The target was a BTB domain-containing protein from the grass family, Poaceae: MTKQGIDTEVIRVHDMEAEAFEALLSFLYTDTLPEFPGERQSAMNQHLLVAADKYNLERLKLICEDNLCKHIETGTAATILTLAEQHNCNILKKVCTQFLSSPSALKEMVETDGFEHLARSCPSVLKELISKISTST

The starting binder was a nanobody: DVQLQESGGGLVQAGGSLRLSCAASGSILDFAMIGWWRQAPGKEREFVARILFNGSISLADSVKGRFTISIDSAENTLALQMNRLKPEDTAVYYCFALNGGRYWGQGTQVTVSS

Co-folded model of the target and the binder:
Amino acid sequence: MTKQGIDTEVIRVHDMEAEAFEALLSFLYTDTLPEFPGERQSAMNQHLLVAADKYNLERLKLICEDNLCKHIETGTAATILTLAEQHNCNILKKVCTQFLSSPSALKEMVETDGFEHLARSCPSVLKELISKISTST
Amino acid sequence: DVQLQESGGGLVQAGGSLRLSCAASGSILDFAMIGWWRQAPGKEREFVARILFNGSISLADSVKGRFTISIDSAENTLALQMNRLKPEDTAVYYCFALNGGRYWGQGTQVTVSS
Repeated sequence: MTKQGIDTEVIRVHDMEAEAFEALLSFLYTDTLPEFPGERQSAMNQHLLVAADKYNLERLKLICEDNLCKHIETGTAATILTLAEQHNCNILKKVCTQFLSSPSALKEMVETDGFEHLARSCPSVLKELISKISTST
Repeated sequence: DVQLQESGGGLVQAGGSLRLSCAASGSILDFAMIGWWRQAPGKEREFVARILFNGSISLADSVKGRFTISIDSAENTLALQMNRLKPEDTAVYYCFALNGGRYWGQGTQVTVSS
């Protein structure tokens, strides 16, 4: 086995973390973000959101919230909602909870891998979602 | 469920203007997000512009300064004013809403001739 296969997998993991950090530095220097590949856009914006909150980069944090709003769907909703609650992203949280404000969307989200993490980390958000559906219907 | 109906597409010469409209079956002002995406032949659907529940507007870099997005609350319609159109703006334009799920219109064709 050549060293190439192992190095490529390790490089991909470090490239995502390094790419997110490089995007953060680029934003501080240029006030712009590079385009991420479509398949990695949600993950990269999640990494950037966490970093932006940690370093109090409010403008970057808002940009990440906006980008994540575009990626809210059944497979990502639980994870994004958890991040929004943990990092006080009120706009992103409202968009997520509105997406999940129907029984069918909520039922689908419950079946995702991210749901158990949401339930453990942010149980009050689940109570809020149930209350919202009861009022809407 | 939200139903969305686009109108206003057509053929226009480069440099010209066009106004798209999207009628919705619910109060647009109550939606979490409403906006426009577009899809050119052979390409993925891409973001154009959107308005959030709090009135915040975002536009793609490629259309900033040329496109304006707005809501007509009296008519309950979303509009996209497209000025200084370029051939690369040619696409099917879709109205999109996020409100208890994700909803798309059927799309309206915009063709910009050189």

The target site combined helical residues (D66, C69, K70, I91, K94, V95, Q98, F99, S101 and A105) with loop residues (I72, E73 and S102), offering both hydrophobic and polar surface. All structures and outcomes described here were computed, and none was measured. Residues are numbered sequentially along each chain, without an antibody scheme. Each design made one substitution in the parent, the best binder up to that point.

The first design carried R50Y in CDR2. The starting nanobody had no reliable placement on the target, so the arginine had no assignable partners. The substitution was predicted to destabilize the complex and was dropped. The variant could not be placed reliably either, leaving no contacts to explain the result.

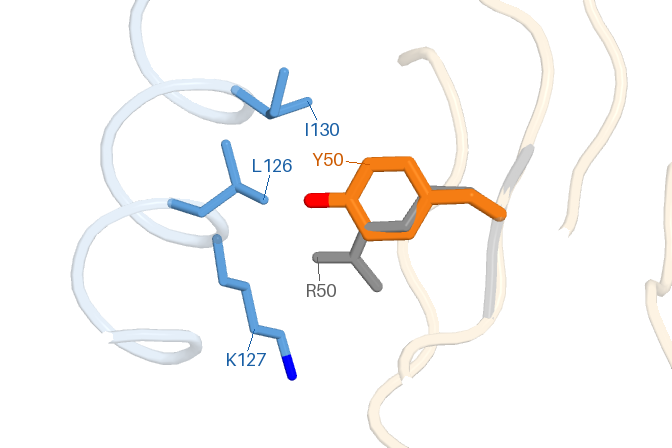
R50Y, with the old binder laid onto the new pose, the old side chain gray, the new one orange, and target L126, K127 and I130 blue. Each close-up shows one of several predicted models, with close polar atoms joined by dashes; some don't hold up in repeat predictions, and the text doesn't count them.

I57T, also in CDR2, replaced an isoleucine whose contacts were likewise undefined. It was predicted to stabilize the complex, and this design became the parent. The threonine made no lasting contact with the target, so any benefit was probably indirect.

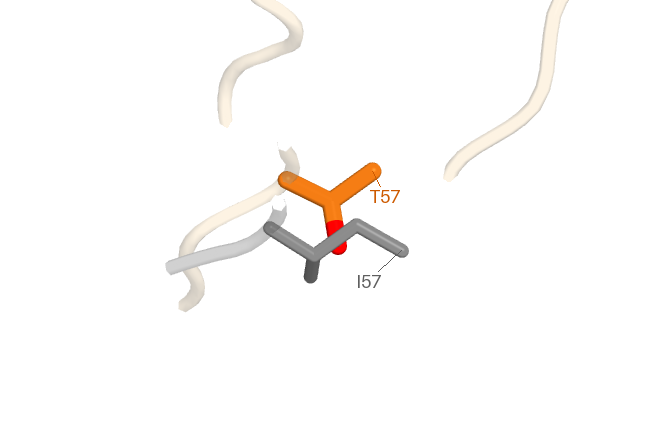
I57T, with no target residue near enough to be drawn.

In CDR3, N99S shortened an asparagine that only grazed target Q98. A large stabilization was predicted, and the substitution was kept. The serine merely brushed target F99, but binder A32, L52 and F53 gained packing against target F99, V95 and Q98, respectively, while binder G100 lost a backbone hydrogen bond to target S102. The gain seemed to come from a resettling of the surrounding loops.

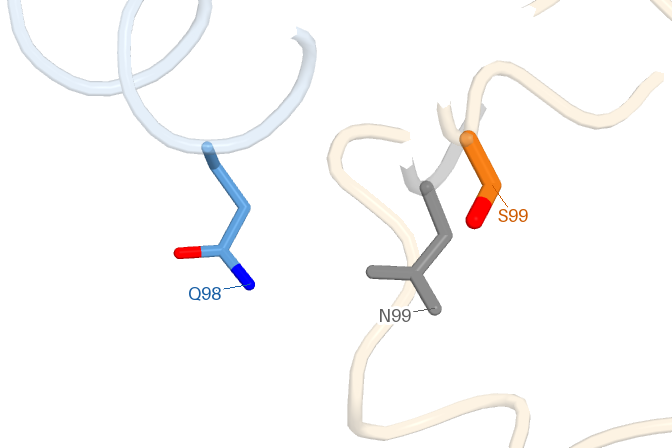
N99S beside target Q98.

A32G removed the methyl group of a CDR1 alanine that rested against target Q98 and F99. The change was predicted to stabilize the complex and was carried forward. The glycine only skimmed target V95 and Q98, but binder L98 now packed against V95, and the backbone of binder G100 hydrogen-bonded to target S102 and the Q98 backbone. Binder M33 lost its packing with target C69 and K70, as did binder L52 with target V95. Removing the methyl may have let CDR3 seat more closely, outweighing those losses.

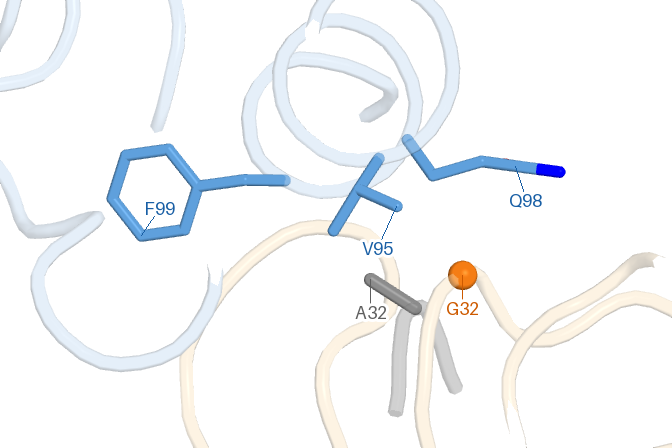
A32G with target V95, Q98 and F99.

G100S added a side chain to the CDR3 glycine whose backbone bonded to target S101, S102 and the Q98 backbone. It was predicted to destabilize the complex strongly, and the parent stayed. Of those bonds, the serine kept only the one to S102, and a backbone bond with target F99 passed from binder G101 to binder S99. Even a small side chain apparently shifted the alignment of the two backbones.

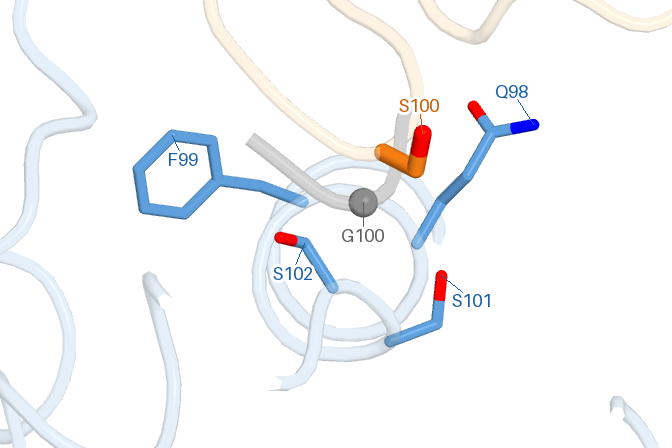
G100S with target Q98, F99, S101 and S102.

L98Q put an amide in place of the CDR3 leucine lying against target I72, V95 and F99. The predicted complex was much less stable, and leucine was retained. The binder's new glutamine still met target F99 and hydrogen-bonded to the C69 backbone, while binder M33 regained contact with target K70. These additions probably could not repay the lost hydrophobic packing against I72 and V95.

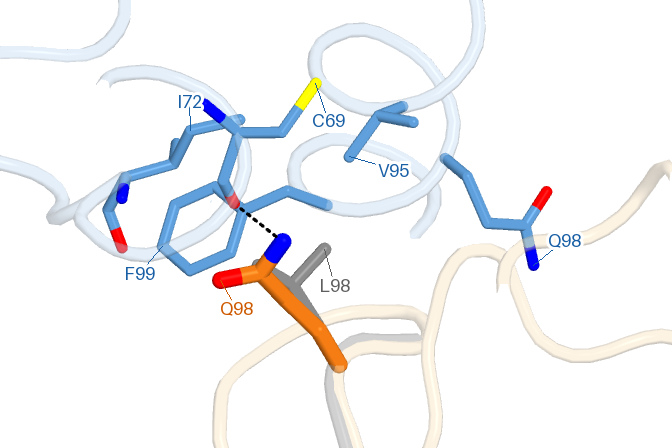
Binder L98Q among target C69, I72, V95, Q98 and F99.

G100L placed a branched hydrophobic side chain on the glycine bonded to target Q98, S101 and S102. Severe destabilization was predicted, and the design was set aside. It had no dependable binding geometry. As with serine, the likely difficulty was a lack of room or a backbone conformation best suited to glycine.

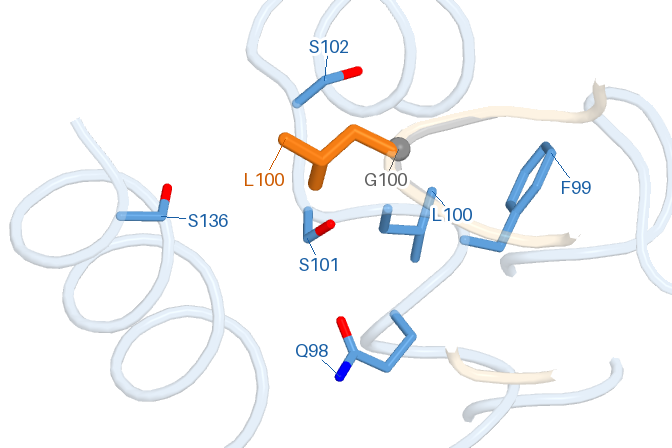
G100L laid onto the parent's pose, near target Q98, F99, S101 and S102.

F53E exchanged a CDR2 aromatic ring, packed against target I91, K94 and V95, for a carboxylate. This was predicted to destabilize the complex greatly and was not kept. The glutamate made only glancing contact with K94 and formed no salt bridge. Despite the lysine's charge, this patch seemed to favor a nonpolar partner, which can lie along the lysine's hydrocarbon stem as well as its hydrophobic neighbors.

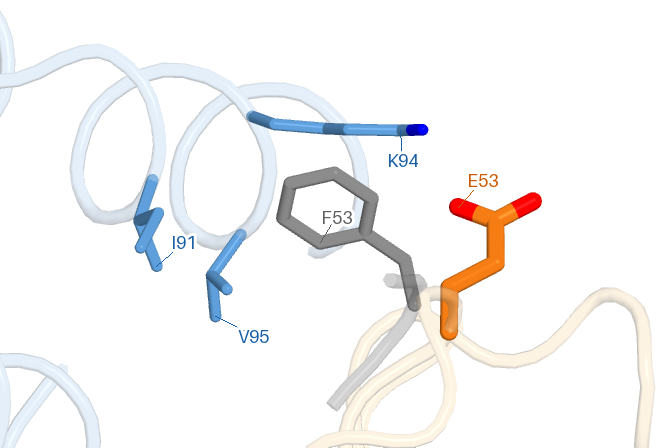
F53E with target I91, K94 and V95.

R102Y altered the CDR3 arginine that hydrogen-bonded to the backbone of target I72 and lay against E73 and F99. The complex was predicted to be far less stable, so arginine remained. No trustworthy arrangement emerged for the variant. A rigid ring may have been unable to reach the backbone as the flexible, positively charged arginine did.

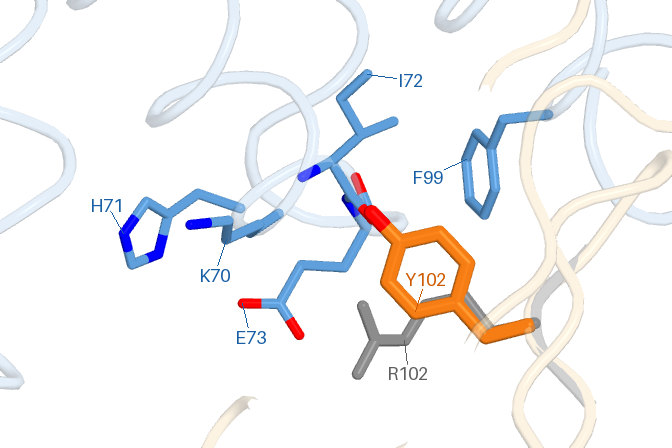
R102Y laid onto the parent's pose, near target I72, E73 and F99.

G100D introduced a short acidic side chain where the binder's backbone met target Q98, S101 and S102. It was predicted to destabilize the complex sharply and was discarded. The variant's position on the target was uncertain. With polar, hydrophobic and charged replacements all faring badly, the presence of a side chain seemed to matter more than its chemistry.

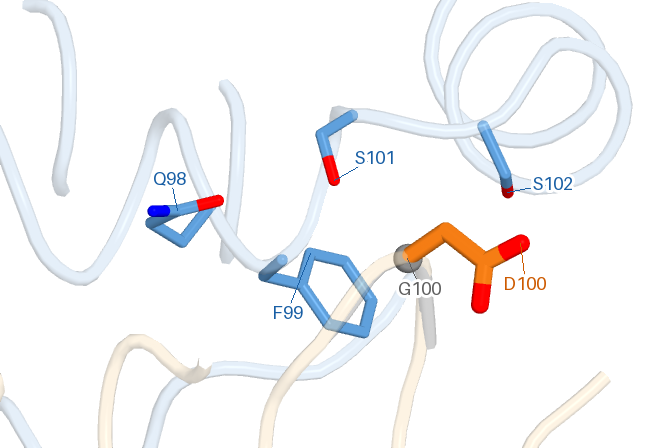
G100D laid onto the parent's pose, with target Q98, F99, S101 and S102.

R50T replaced the CDR2 arginine, which in this parent formed a salt bridge with target D66. A large predicted loss of stability left the parent in place. The variant's contacts could not be assigned, but a short, neutral threonine could not have reproduced the ion pair, a plausible cause of the loss.

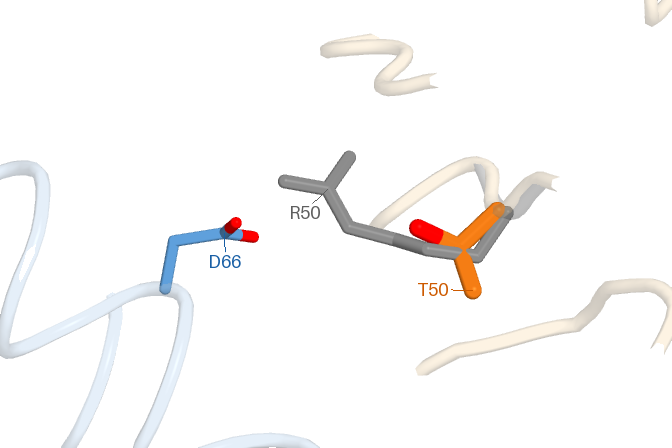
R50T laid onto the parent's pose, with target D66.

S99K put a long, positively charged residue in place of the CDR3 serine that lightly touched target Q98 and S101. Predicted stability was essentially unchanged, and serine was kept. The lysine hydrogen-bonded to target Q98, against which binder L98 also gained packing, without evident net benefit. Tolerance of lysine suggested that small size alone did not explain serine's earlier advantage over asparagine.

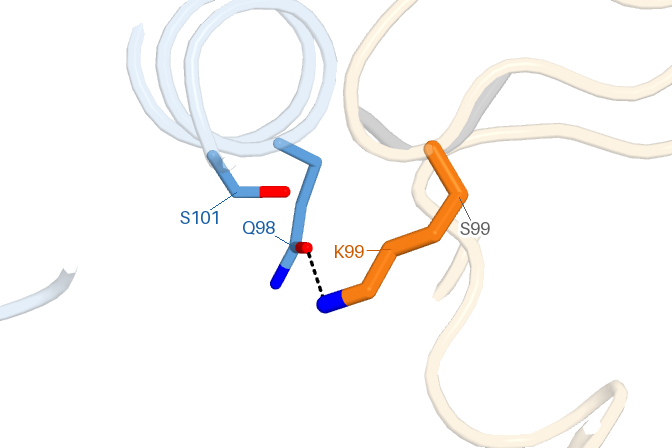
S99K with target Q98 and S101.

G32Y installed a large ring at the CDR1 glycine that skimmed target V95 and Q98. The substitution was predicted to destabilize the complex severely and went no further. No reliable binding mode was found. Together with glycine's advantage over alanine, this suggested that position 32 had little space to fill.

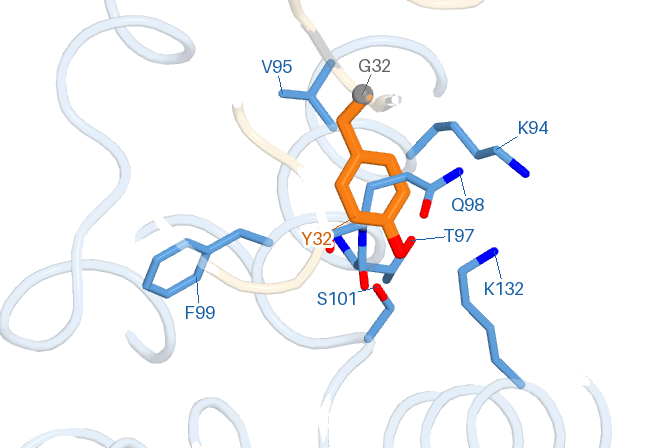
G32Y laid onto the parent's pose, near target K94, V95, Q98 and F99.

R102K exchanged one basic residue for another at the contact with target I72, E73 and F99. It was predicted neither to stabilize nor to destabilize the complex appreciably, and the parent stood. Lysine preserved the bond to the I72 backbone and the packing against F99, and formed a salt bridge with E73. Binder M33 and L98 also gained contact with target C69 and Q98, respectively. Lysine apparently filled arginine's role, although the extra contacts brought no clear advantage.

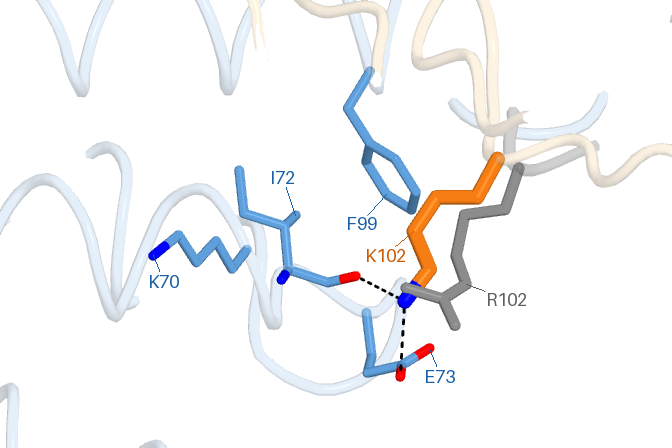
R102K with target K70, I72, E73 and F99.

R102I replaced the same arginine, with its bond to target I72 and packing against E73 and F99, by a branched hydrocarbon. The prediction was a much less stable complex, and the change was rejected. The variant could not be positioned with confidence. Isoleucine, like tyrosine, lacks the flexible reach and positive charge of arginine and lysine, which probably accounted for the difference.

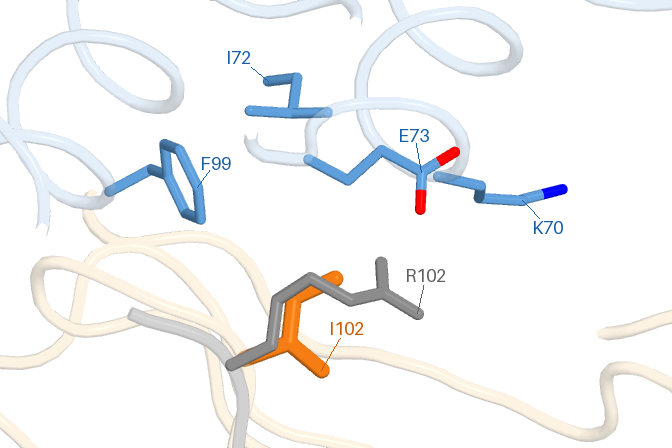
R102I laid onto the parent's pose, with target K70, I72, E73 and F99.

R50Y was then made in the current parent, where the arginine paired with target D66. Here it was predicted to destabilize the complex strongly, and it was not adopted. The binding geometry again became uncertain. That small threonine and large tyrosine both fared poorly pointed to the missing positive charge as the likely cause.

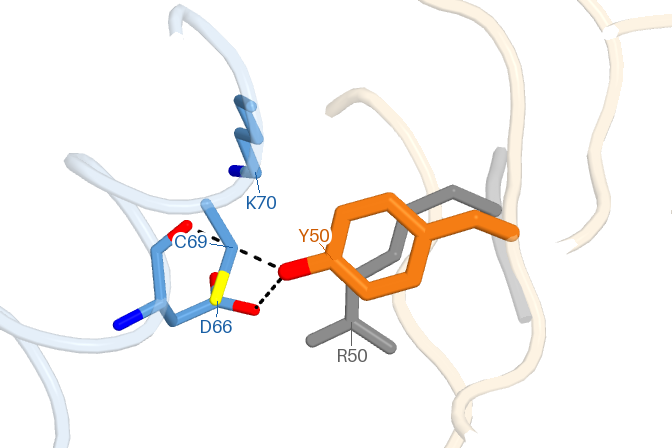
R50Y with target D66, C69 and K70.

The best design combined I57T, N99S and A32G. It had a confidently modelled interface and was predicted to form a far more stable complex than the starting nanobody. Its sequence was: DVQLQESGGGLVQAGGSLRLSCAASGSILDFGMIGWWRQAPGKEREFVARILFNGSTSLADSVKGRFTISIDSAENTLALQMNRLKPEDTAVYYCFALSGGRYWGQGTQVTVSS

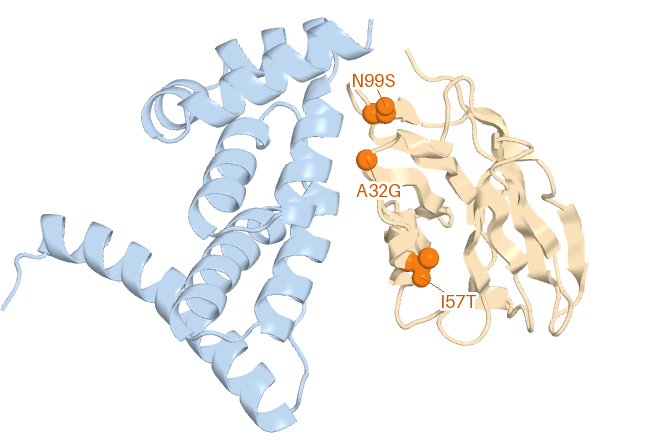
The whole final complex, with the target pale blue, the binder pale orange and the side chains that differ from the start as orange spheres.

The predictions favored a binder with hydrophobic side chains at two positions: F53 against target I91, K94 and V95, and L98 against target I72, V95 and F99. Long basic residues accompanied them, with binder R50 pairing with target D66, and arginine or lysine at binder position 102 reaching the backbone of target I72. Backbone hydrogen bonds joined binder G100 to target Q98, S101 and S102, and binder G101 to target F99. The backbone of binder D30 also bonded to target Q98, and framework F47 lay against target K70, although D30, F47 and G101 were never varied.

Glycine was preferred at binder positions 32 and 100, while threonine at 57 and serine at 99 seemed to help indirectly, with lysine about as good at 99. The changes to avoid, by these predictions, were added bulk at 32 or 100, polar replacements at 53 or 98, and loss of the positive charge at 50 or 102.